The binder, a nanobody, covers a surface made mostly of loops on a bacterial WbqC family protein. Much of that surface is a stretch rich in proline, glycine and phenylalanine, with charged side chains at its edges. All structures and binding effects described here are computed, and none is measured.

The target, possibly one domain of the full protein: MKRIACHQPNFFPHLGFFRKLLMADVFVILDDVQFSRRSYTQRTLIKIQHTGKWLTVPVIKKGKYYQKIADVRIDNTRHWKKDHLMTFYYHYRAADYFDEIYPLLKDVYSEDFEFLMDFNMKGIRMIMSYLGIDKEFILSSELGIDKKGSEKILGIVKSLGGSVYVSGRGGSAYLVEEDFEREGIRIEFYPYPEPYPQLGFGFIKGLSIVDALFNIGMDTRRLIEP

The starting nanobody: QVKLEESGGGLVQAGGSLRLSCAASGRWDIIDQVGWFRQTPGKERELVAAIYLSSGRTHYADSVKGRFTISRDNAKSTVYLQMNSLKPEDTAVYYCAAARWVEELTYWGPGTQVTVSS

The predicted pose of the binder on its target:
Amino acid sequence: MKRIACHQPNFFPHLGFFRKLLMADVFVILDDVQFSRRSYTQRTLIKIQHTGKWLTVPVIKKGKYYQKIADVRIDNTRHWKKDHLMTFYYHYRAADYFDEIYPLLKDVYSEDFEFLMDFNMKGIRMIMSYLGIDKEFILSSELGIDKKGSEKILGIVKSLGGSVYVSGRGGSAYLVEEDFEREGIRIEFYPYPEPYPQLGFGFIKGLSIVDALFNIGMDTRRLIEP
Amino acid sequence: QVKLEESGGGLVQAGGSLRLSCAASGRWDIIDQVGWFRQTPGKERELVAAIYLSSGRTHYADSVKGRFTISRDNAKSTVYLQMNSLKPEDTAVYYCAAARWVEELTYWGPGTQVTVSS
């Protein structure tokens, strides 16, 4: 059984991204799909007391109705790196693992980035390194699949010789399961990880994994294991 | 399924103390965390303190740290807020809130007025 997973290269992704990463034998970064403004590729959710706050990387609007994720440029005329780091400091300085995690975030921001994907991938690799995840990525652009949506996912799995596609629960909304079955490919769905202690009050699903890192450190690995 | 009621509010001189109670009826066993919020007219509610019911782990706003103490008595389905060294800026309506994480639900009490006179 060869397990394939795909995901956009999101900005400090939520826990589900990393669980999918651990479950897959081959993980494909969807760099050649359409960028959507205000998607999780450009922004991530962090917690303030009992509510969520979007943390957004400003991007240059290209002026076309289609732009591949790999082509998206950061608007570096904005002081976004300083603003993000101040936001992390003010809202997470009371977290048990702040002194361990905050320097790692500063290192991610310390480099200059022209492209959004390059910044996002540095963030993903920092998280993988901290959690001891050793995985190689394939870029979907390198596979030459000229399809969209469910057909693109199926084409990727076929080109890599996969027999299982690993999907979060959201995939049921767009995957055409009959097409996968026709090709002898099984779709495995998995639930979102269990709750963990957060700062402030209540629990919010779908926050950036950095919220978990700040609050429970390395124990975050336990949440993402299948 | 959980109903909360605050008590212990009132008028107190600056430098004084009050103890608020939040009593719950219903399914206490499904509540993960209880918190105290406060609100002054024209402002949003702010979190004052919170406690995890199982572990007893606490959280405090910077403005009250060292002066306020949150505690729980699970046998009585009650959470307390001990407020010492009160200041006029602590004047607010104080609300108890209970969170059930799995369903992302929050239950609110009706609130109790605390007034700190100088």

Residues are numbered sequentially along each chain, not by an antibody scheme. At the start, the target's F201 lies against the binder's Q33, F37, L47, A97, A99 and T106. Each candidate makes its replacements in the incumbent, the best design so far, and is compared with it.

## Positions 35 and 50

What happens with G35→D/A50→V, in CDR1 and CDR2? The candidate is predicted to bind far worse and is dropped. The binder's G35 only grazes the target's F201, and A50 lightly touches G200 and F201. The candidate cannot be docked with confidence, so its contacts are unknown. A charge or extra bulk may crowd the phenyl ring, but neither replacement can be blamed alone.

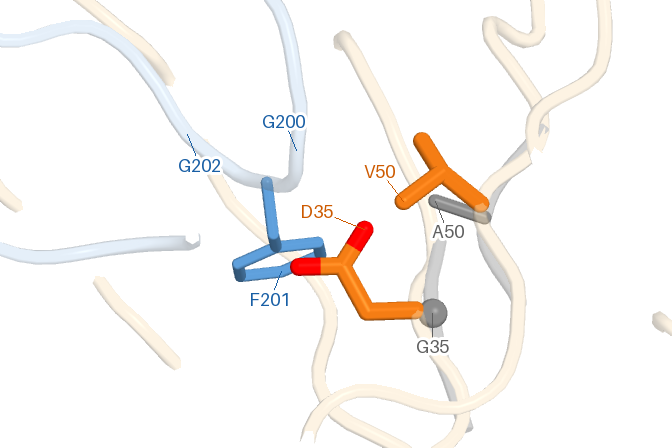
G35→D/A50→V laid onto the earlier pose near target G200, F201 and G202, with old side chains gray, new ones orange and target residues blue. Throughout, dashed lines are the polar contacts of just the one model drawn; the text follows the consensus of the predictions, so the two can differ.

## Proline in CDR1

How does G35→P fare? It is predicted to bind worse, and the starting design stays. Again no reliable pose emerges. Proline restricts the backbone and removes its amide hydrogen, which could disturb the fold. Like aspartate, it also adds atoms beside the target's F201, where glycine may be leaving necessary room.

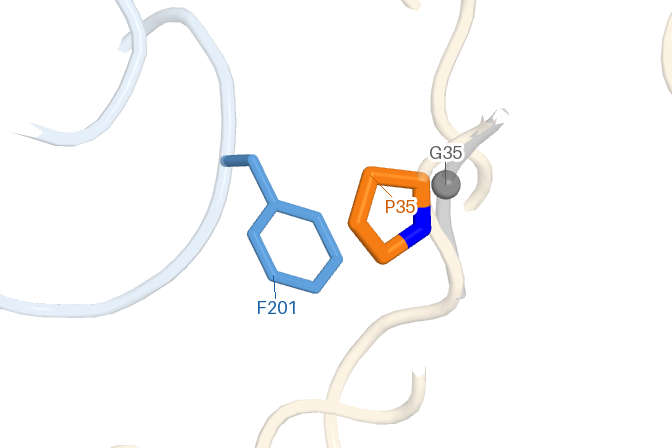
G35→P laid onto the earlier pose beside target F201.

## The ring at 101

What does W101→F do in CDR3? This candidate is predicted to bind better and becomes the incumbent. Tryptophan rests against the target's P195, P197, G202 and F203, and phenylalanine keeps all of these except P197. The contacts alone do not explain the gain, though the smaller ring may sit more comfortably on this nonpolar patch.

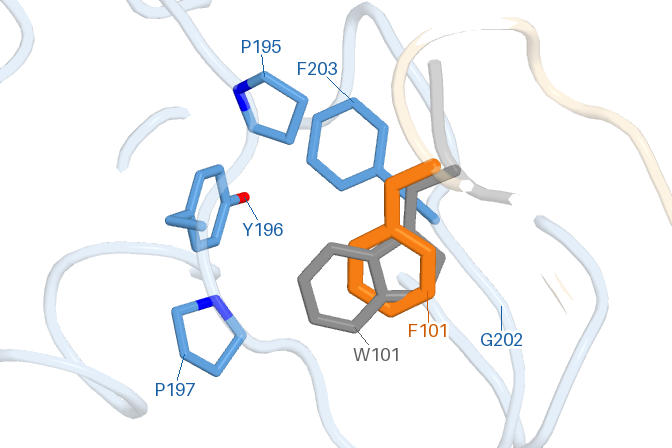
W101→F with target P195, Y196, P197, G202 and F203.

## Charge at 104

What follows from E104→I, also in CDR3? The design is predicted to bind better, so I104 is carried forward. In the incumbent, glutamate both lies against the target's K205 and forms a salt bridge with it, whereas isoleucine keeps only the packing. An exposed salt bridge may be worth little in competition with water, and lysine's long hydrocarbon stem can suit a nonpolar neighbour.

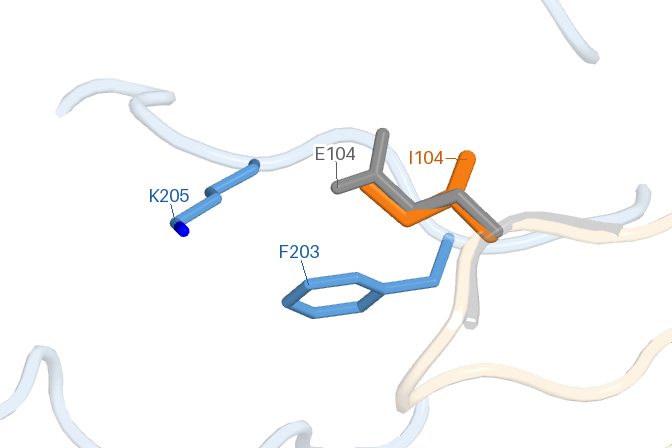
E104→I beside target F203 and K205.

## Side-chain size at 97

What is the effect of A97→V, at the base of CDR3? The candidate is predicted to bind about as well as the incumbent, and A97 stays. Valine meets the target's F201 just as alanine does, while the binder's T106 loses its contact with that ring. The extra bulk may simply trade one contact for another.

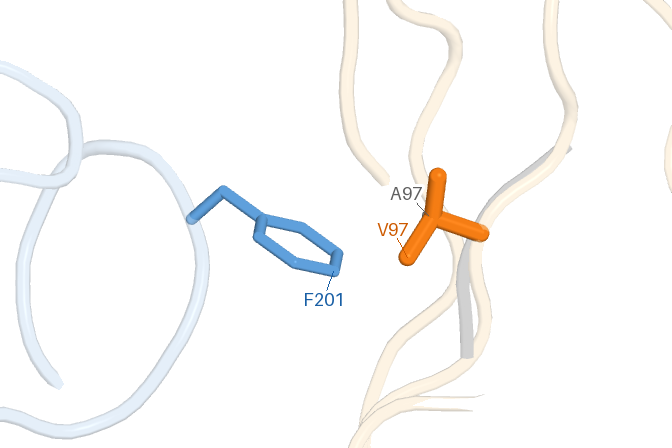
A97→V against target F201.

## Positions 33 and 55

How does the pair Q33→N/S55→T, in CDR1 and CDR2, compare? It is predicted to bind better, and both replacements are kept. Like glutamine, N33 hydrogen-bonds to the target's backbone at G200 and G202 and rests on F201. Position 55 has no lasting target contact in either form, while the binder's L47 gains one with the target's Q49. The shorter amide may hold the same bonds with less flexibility, but its share of the gain is not isolated.

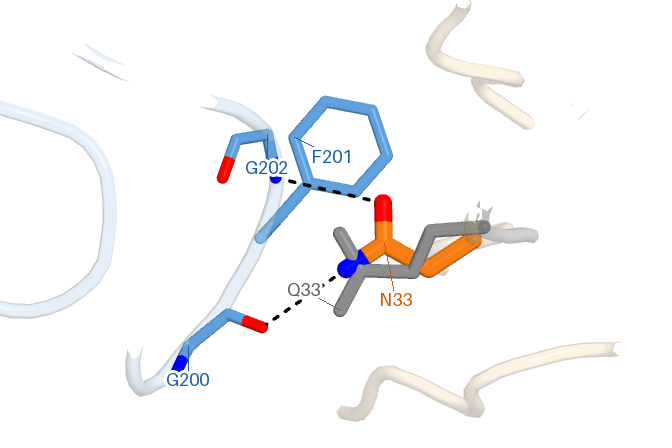
Q33→N with target G200, F201 and G202.

## Positions 54 and 102

What comes of S54→D/V102→R, in CDR2 and CDR3? The candidate is predicted to bind worse and is set aside. Position 54 stays clear of the target, and R102 brushes the target's P197 where valine brushed P195.

The whole binder shifts. Its N33 and Y52 now hydrogen-bond to the target's Q49, and Y52 meets A94, but N33 lets go of the G200 and G202 backbone and L47 leaves G200. The new contacts apparently fail to make up for that lost grip.

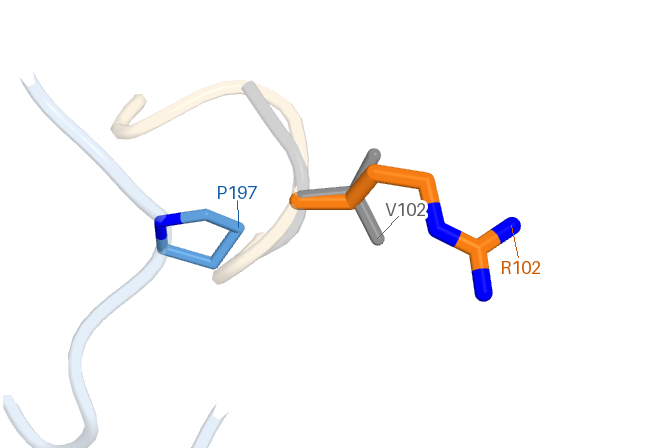
V102→R near target P197, with the old binder laid onto the new pose.

## Neighbours in CDR3

What about F101→M/V102→K? Together they are predicted to bind worse, leaving the incumbent in place. Methionine keeps the target's P195 and F203 but exchanges G202 for Y196. Lysine only skims the target's E194 and P195, with no salt bridge. A flexible chain may cover this patch less well than a flat ring, though the lysine could also be responsible.

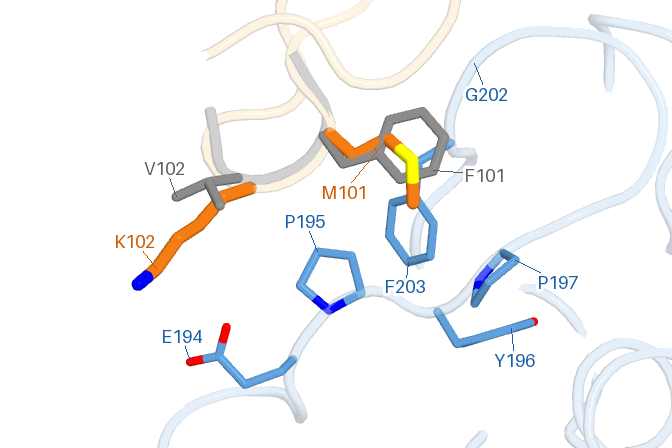
F101→M/V102→K with target E194, P195, Y196, P197, G202 and F203.

## Positions 99 and 101

Where does A99→G/F101→L in CDR3 lead? This candidate is predicted to bind far worse and is discarded. Without alanine's methyl group, position 99 hardly reaches the target's F201. Leucine keeps G202 and F203 but loses P195, and the binder's N33 loses its bonds to the G200 and G202 backbone. Thinner packing and a more flexible CDR3 may together loosen the hold on the target loop.

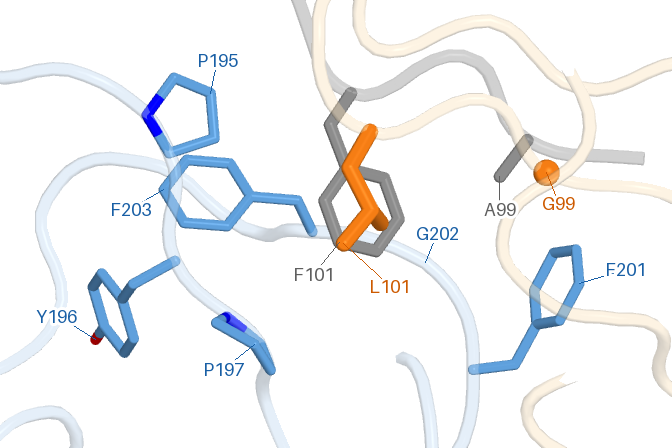
A99→G/F101→L with target P195, Y196, P197, F201, G202 and F203.

## Position 102 alone

What does V102→R do by itself? It is predicted to bind far worse, so V102 remains. Arginine gives up valine's light touch on the target's P195 and only grazes D96 and P197. The pose shifts much as it did with S54→D present: the binder's N33 and Y52 bond to the target's Q49, and Y52 this time meets L199. N33 again loses the G200 and G202 backbone, and L47 loses G200. In this background, the arginine is enough to displace the modelled binder.

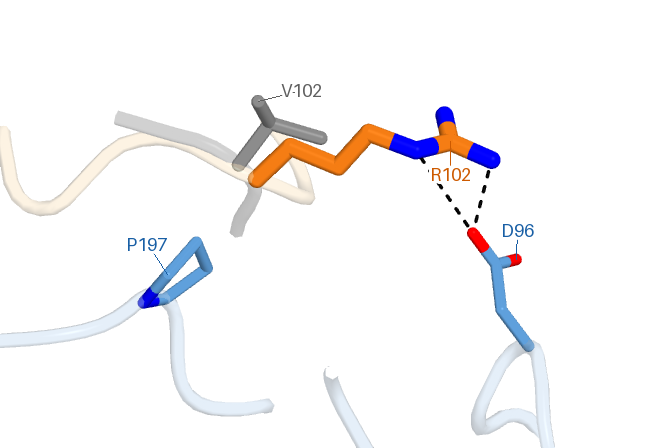
V102→R near target D96 and P197, with the old binder laid onto the new pose.

## Position 100 alone

How does R100→N, in CDR3, affect the design? Predicted binding is essentially unchanged, and the replacement is not adopted. Neither arginine nor asparagine keeps a contact with the target, so removing this positive charge has no direct interaction to alter.

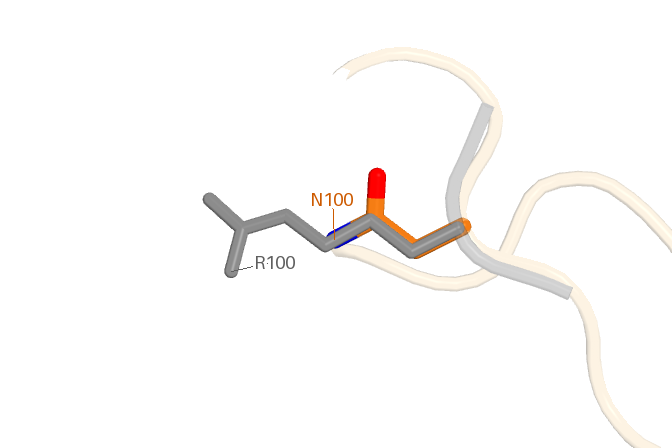
R100→N, with no target residue close enough to be drawn.

## Positions 52 and 106

What results from Y52→S/T106→R, in CDR2 and CDR3? The pair is predicted to bind far worse and is not kept. In the incumbent, Y52 lies on the target's P197 and hydrogen-bonds to the backbone of Q198, while T106 touches F201. No dependable pose is found for the candidate. Serine is probably too short for tyrosine's roles, and arginine brings bulk and charge toward a nonpolar ring. Either could account for the loss.

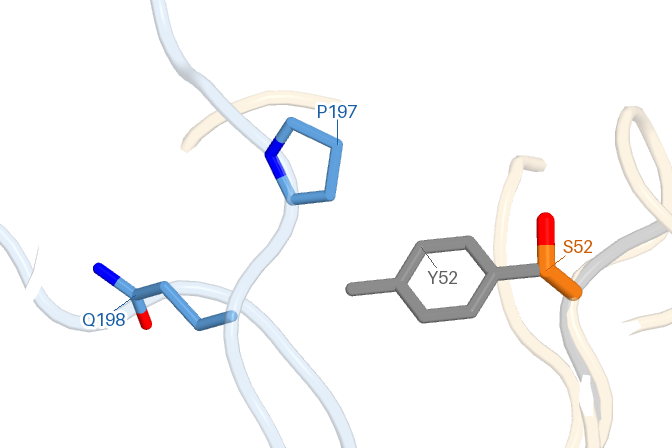
Y52→S laid onto the earlier pose near target P197 and Q198.

## Positions 54, 100 and 102

How do S54→D/R100→N/V102→R behave together? The candidate is predicted to bind better, and all three replacements enter the incumbent. D54 and N100 make no lasting target contact, but R102 now forms a salt bridge with the target's E194, where valine merely brushed P195.

This candidate differs from the earlier S54→D/V102→R only by R100→N, which had no clear effect alone. Removing the nearby arginine may relieve repulsion within CDR3 and let R102 reach the glutamate. Whether D54 is needed remains untested.

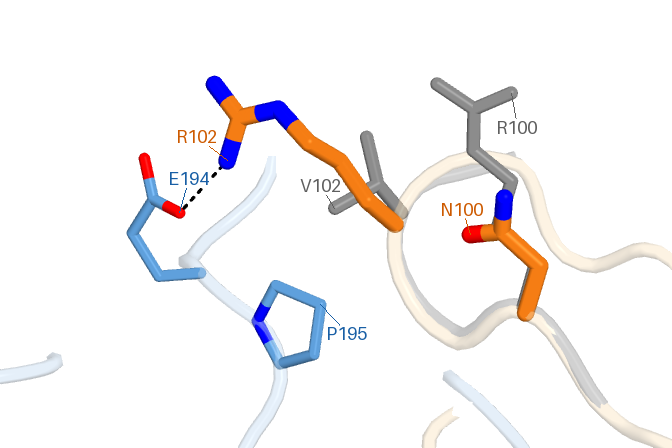
R100→N/V102→R near target E194 and P195.

## Positions 52, 57 and 104

What happens with Y52→E/R57→E in CDR2, joined by I104→Y in CDR3? The candidate is predicted to bind far worse, and the incumbent stands. E52 loses tyrosine's packing on the target's P197 and its backbone bond to Q198, which it now scarcely touches. R57 bonds to the backbone of the target's A94 and pairs with D96, whereas E57 puts a negative charge beside that aspartate. Y104 keeps K205 and adds F203. The CDR2 losses are the likelier cause, although no replacement here is tested separately.

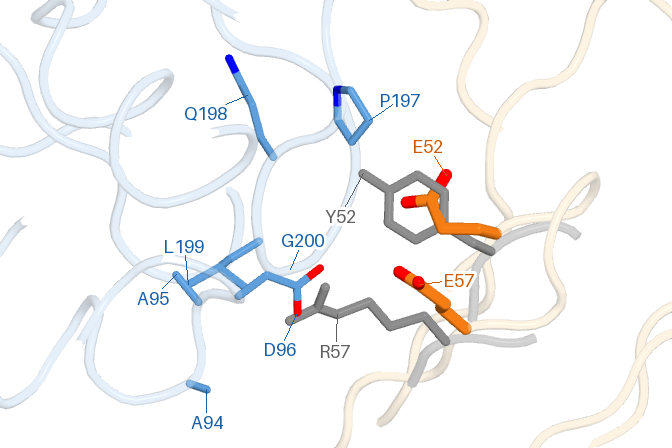
Y52→E/R57→E with target A94, A95, D96, P197, Q198, L199 and G200.

## The resulting design

The best design overall carries Q33→N/S54→D/S55→T/R100→N/W101→F/V102→R/E104→I. It is predicted to bind far better than the starting nanobody, and its interface is modelled with confidence.

Its sequence: QVKLEESGGGLVQAGGSLRLSCAASGRWDIIDNVGWFRQTPGKERELVAAIYLDTGRTHYADSVKGRFTISRDNAKSTVYLQMNSLKPEDTAVYYCAAANFREILTYWGPGTQVTVSS

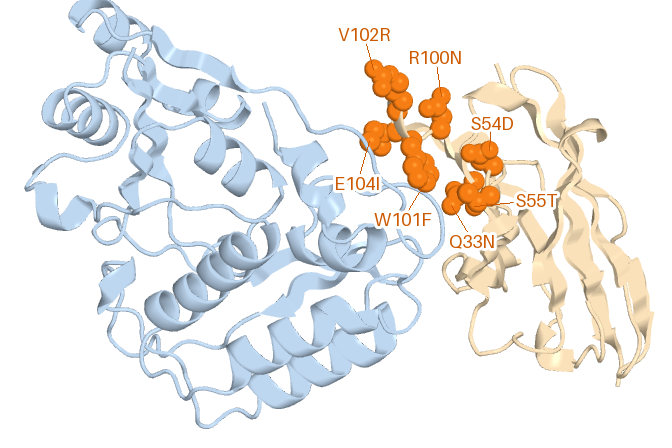
The whole final complex, with the target pale blue, the binder pale orange and side chains that differ from the start as orange spheres.

## What this target wants

The predictions favor a binder that cradles the target's F201. The binder's F37, L47 and T106 line that cradle along with the small A50, A97 and A99, and G35 appears to leave room. A short amide at 33 bonds to the target's backbone at G200 and G202. On the same target loop, the predictions favor phenylalanine at binder position 101 against P195 and F203, tyrosine at 52 for P197 and Q198, and nonpolar isoleucine at 104 against K205.

At the edges, they favor positive charges facing the target's acids: R57 with D96, and R102 with E194, the latter seen only alongside D54 and N100. The binder's framework D62 also hydrogen-bonds to the target's Y90, while its K65 sits near the like-charged R93, a possible weakness that no candidate tests.

The predictions argue against proline at 35 and against arginine at 102 while R100 remains. On the less direct evidence of combined replacements, they also disfavor crowding the F201 cradle, removing the methyl group at 99, giving up the rings at 52 or 101, and placing an acid opposite the target's D96.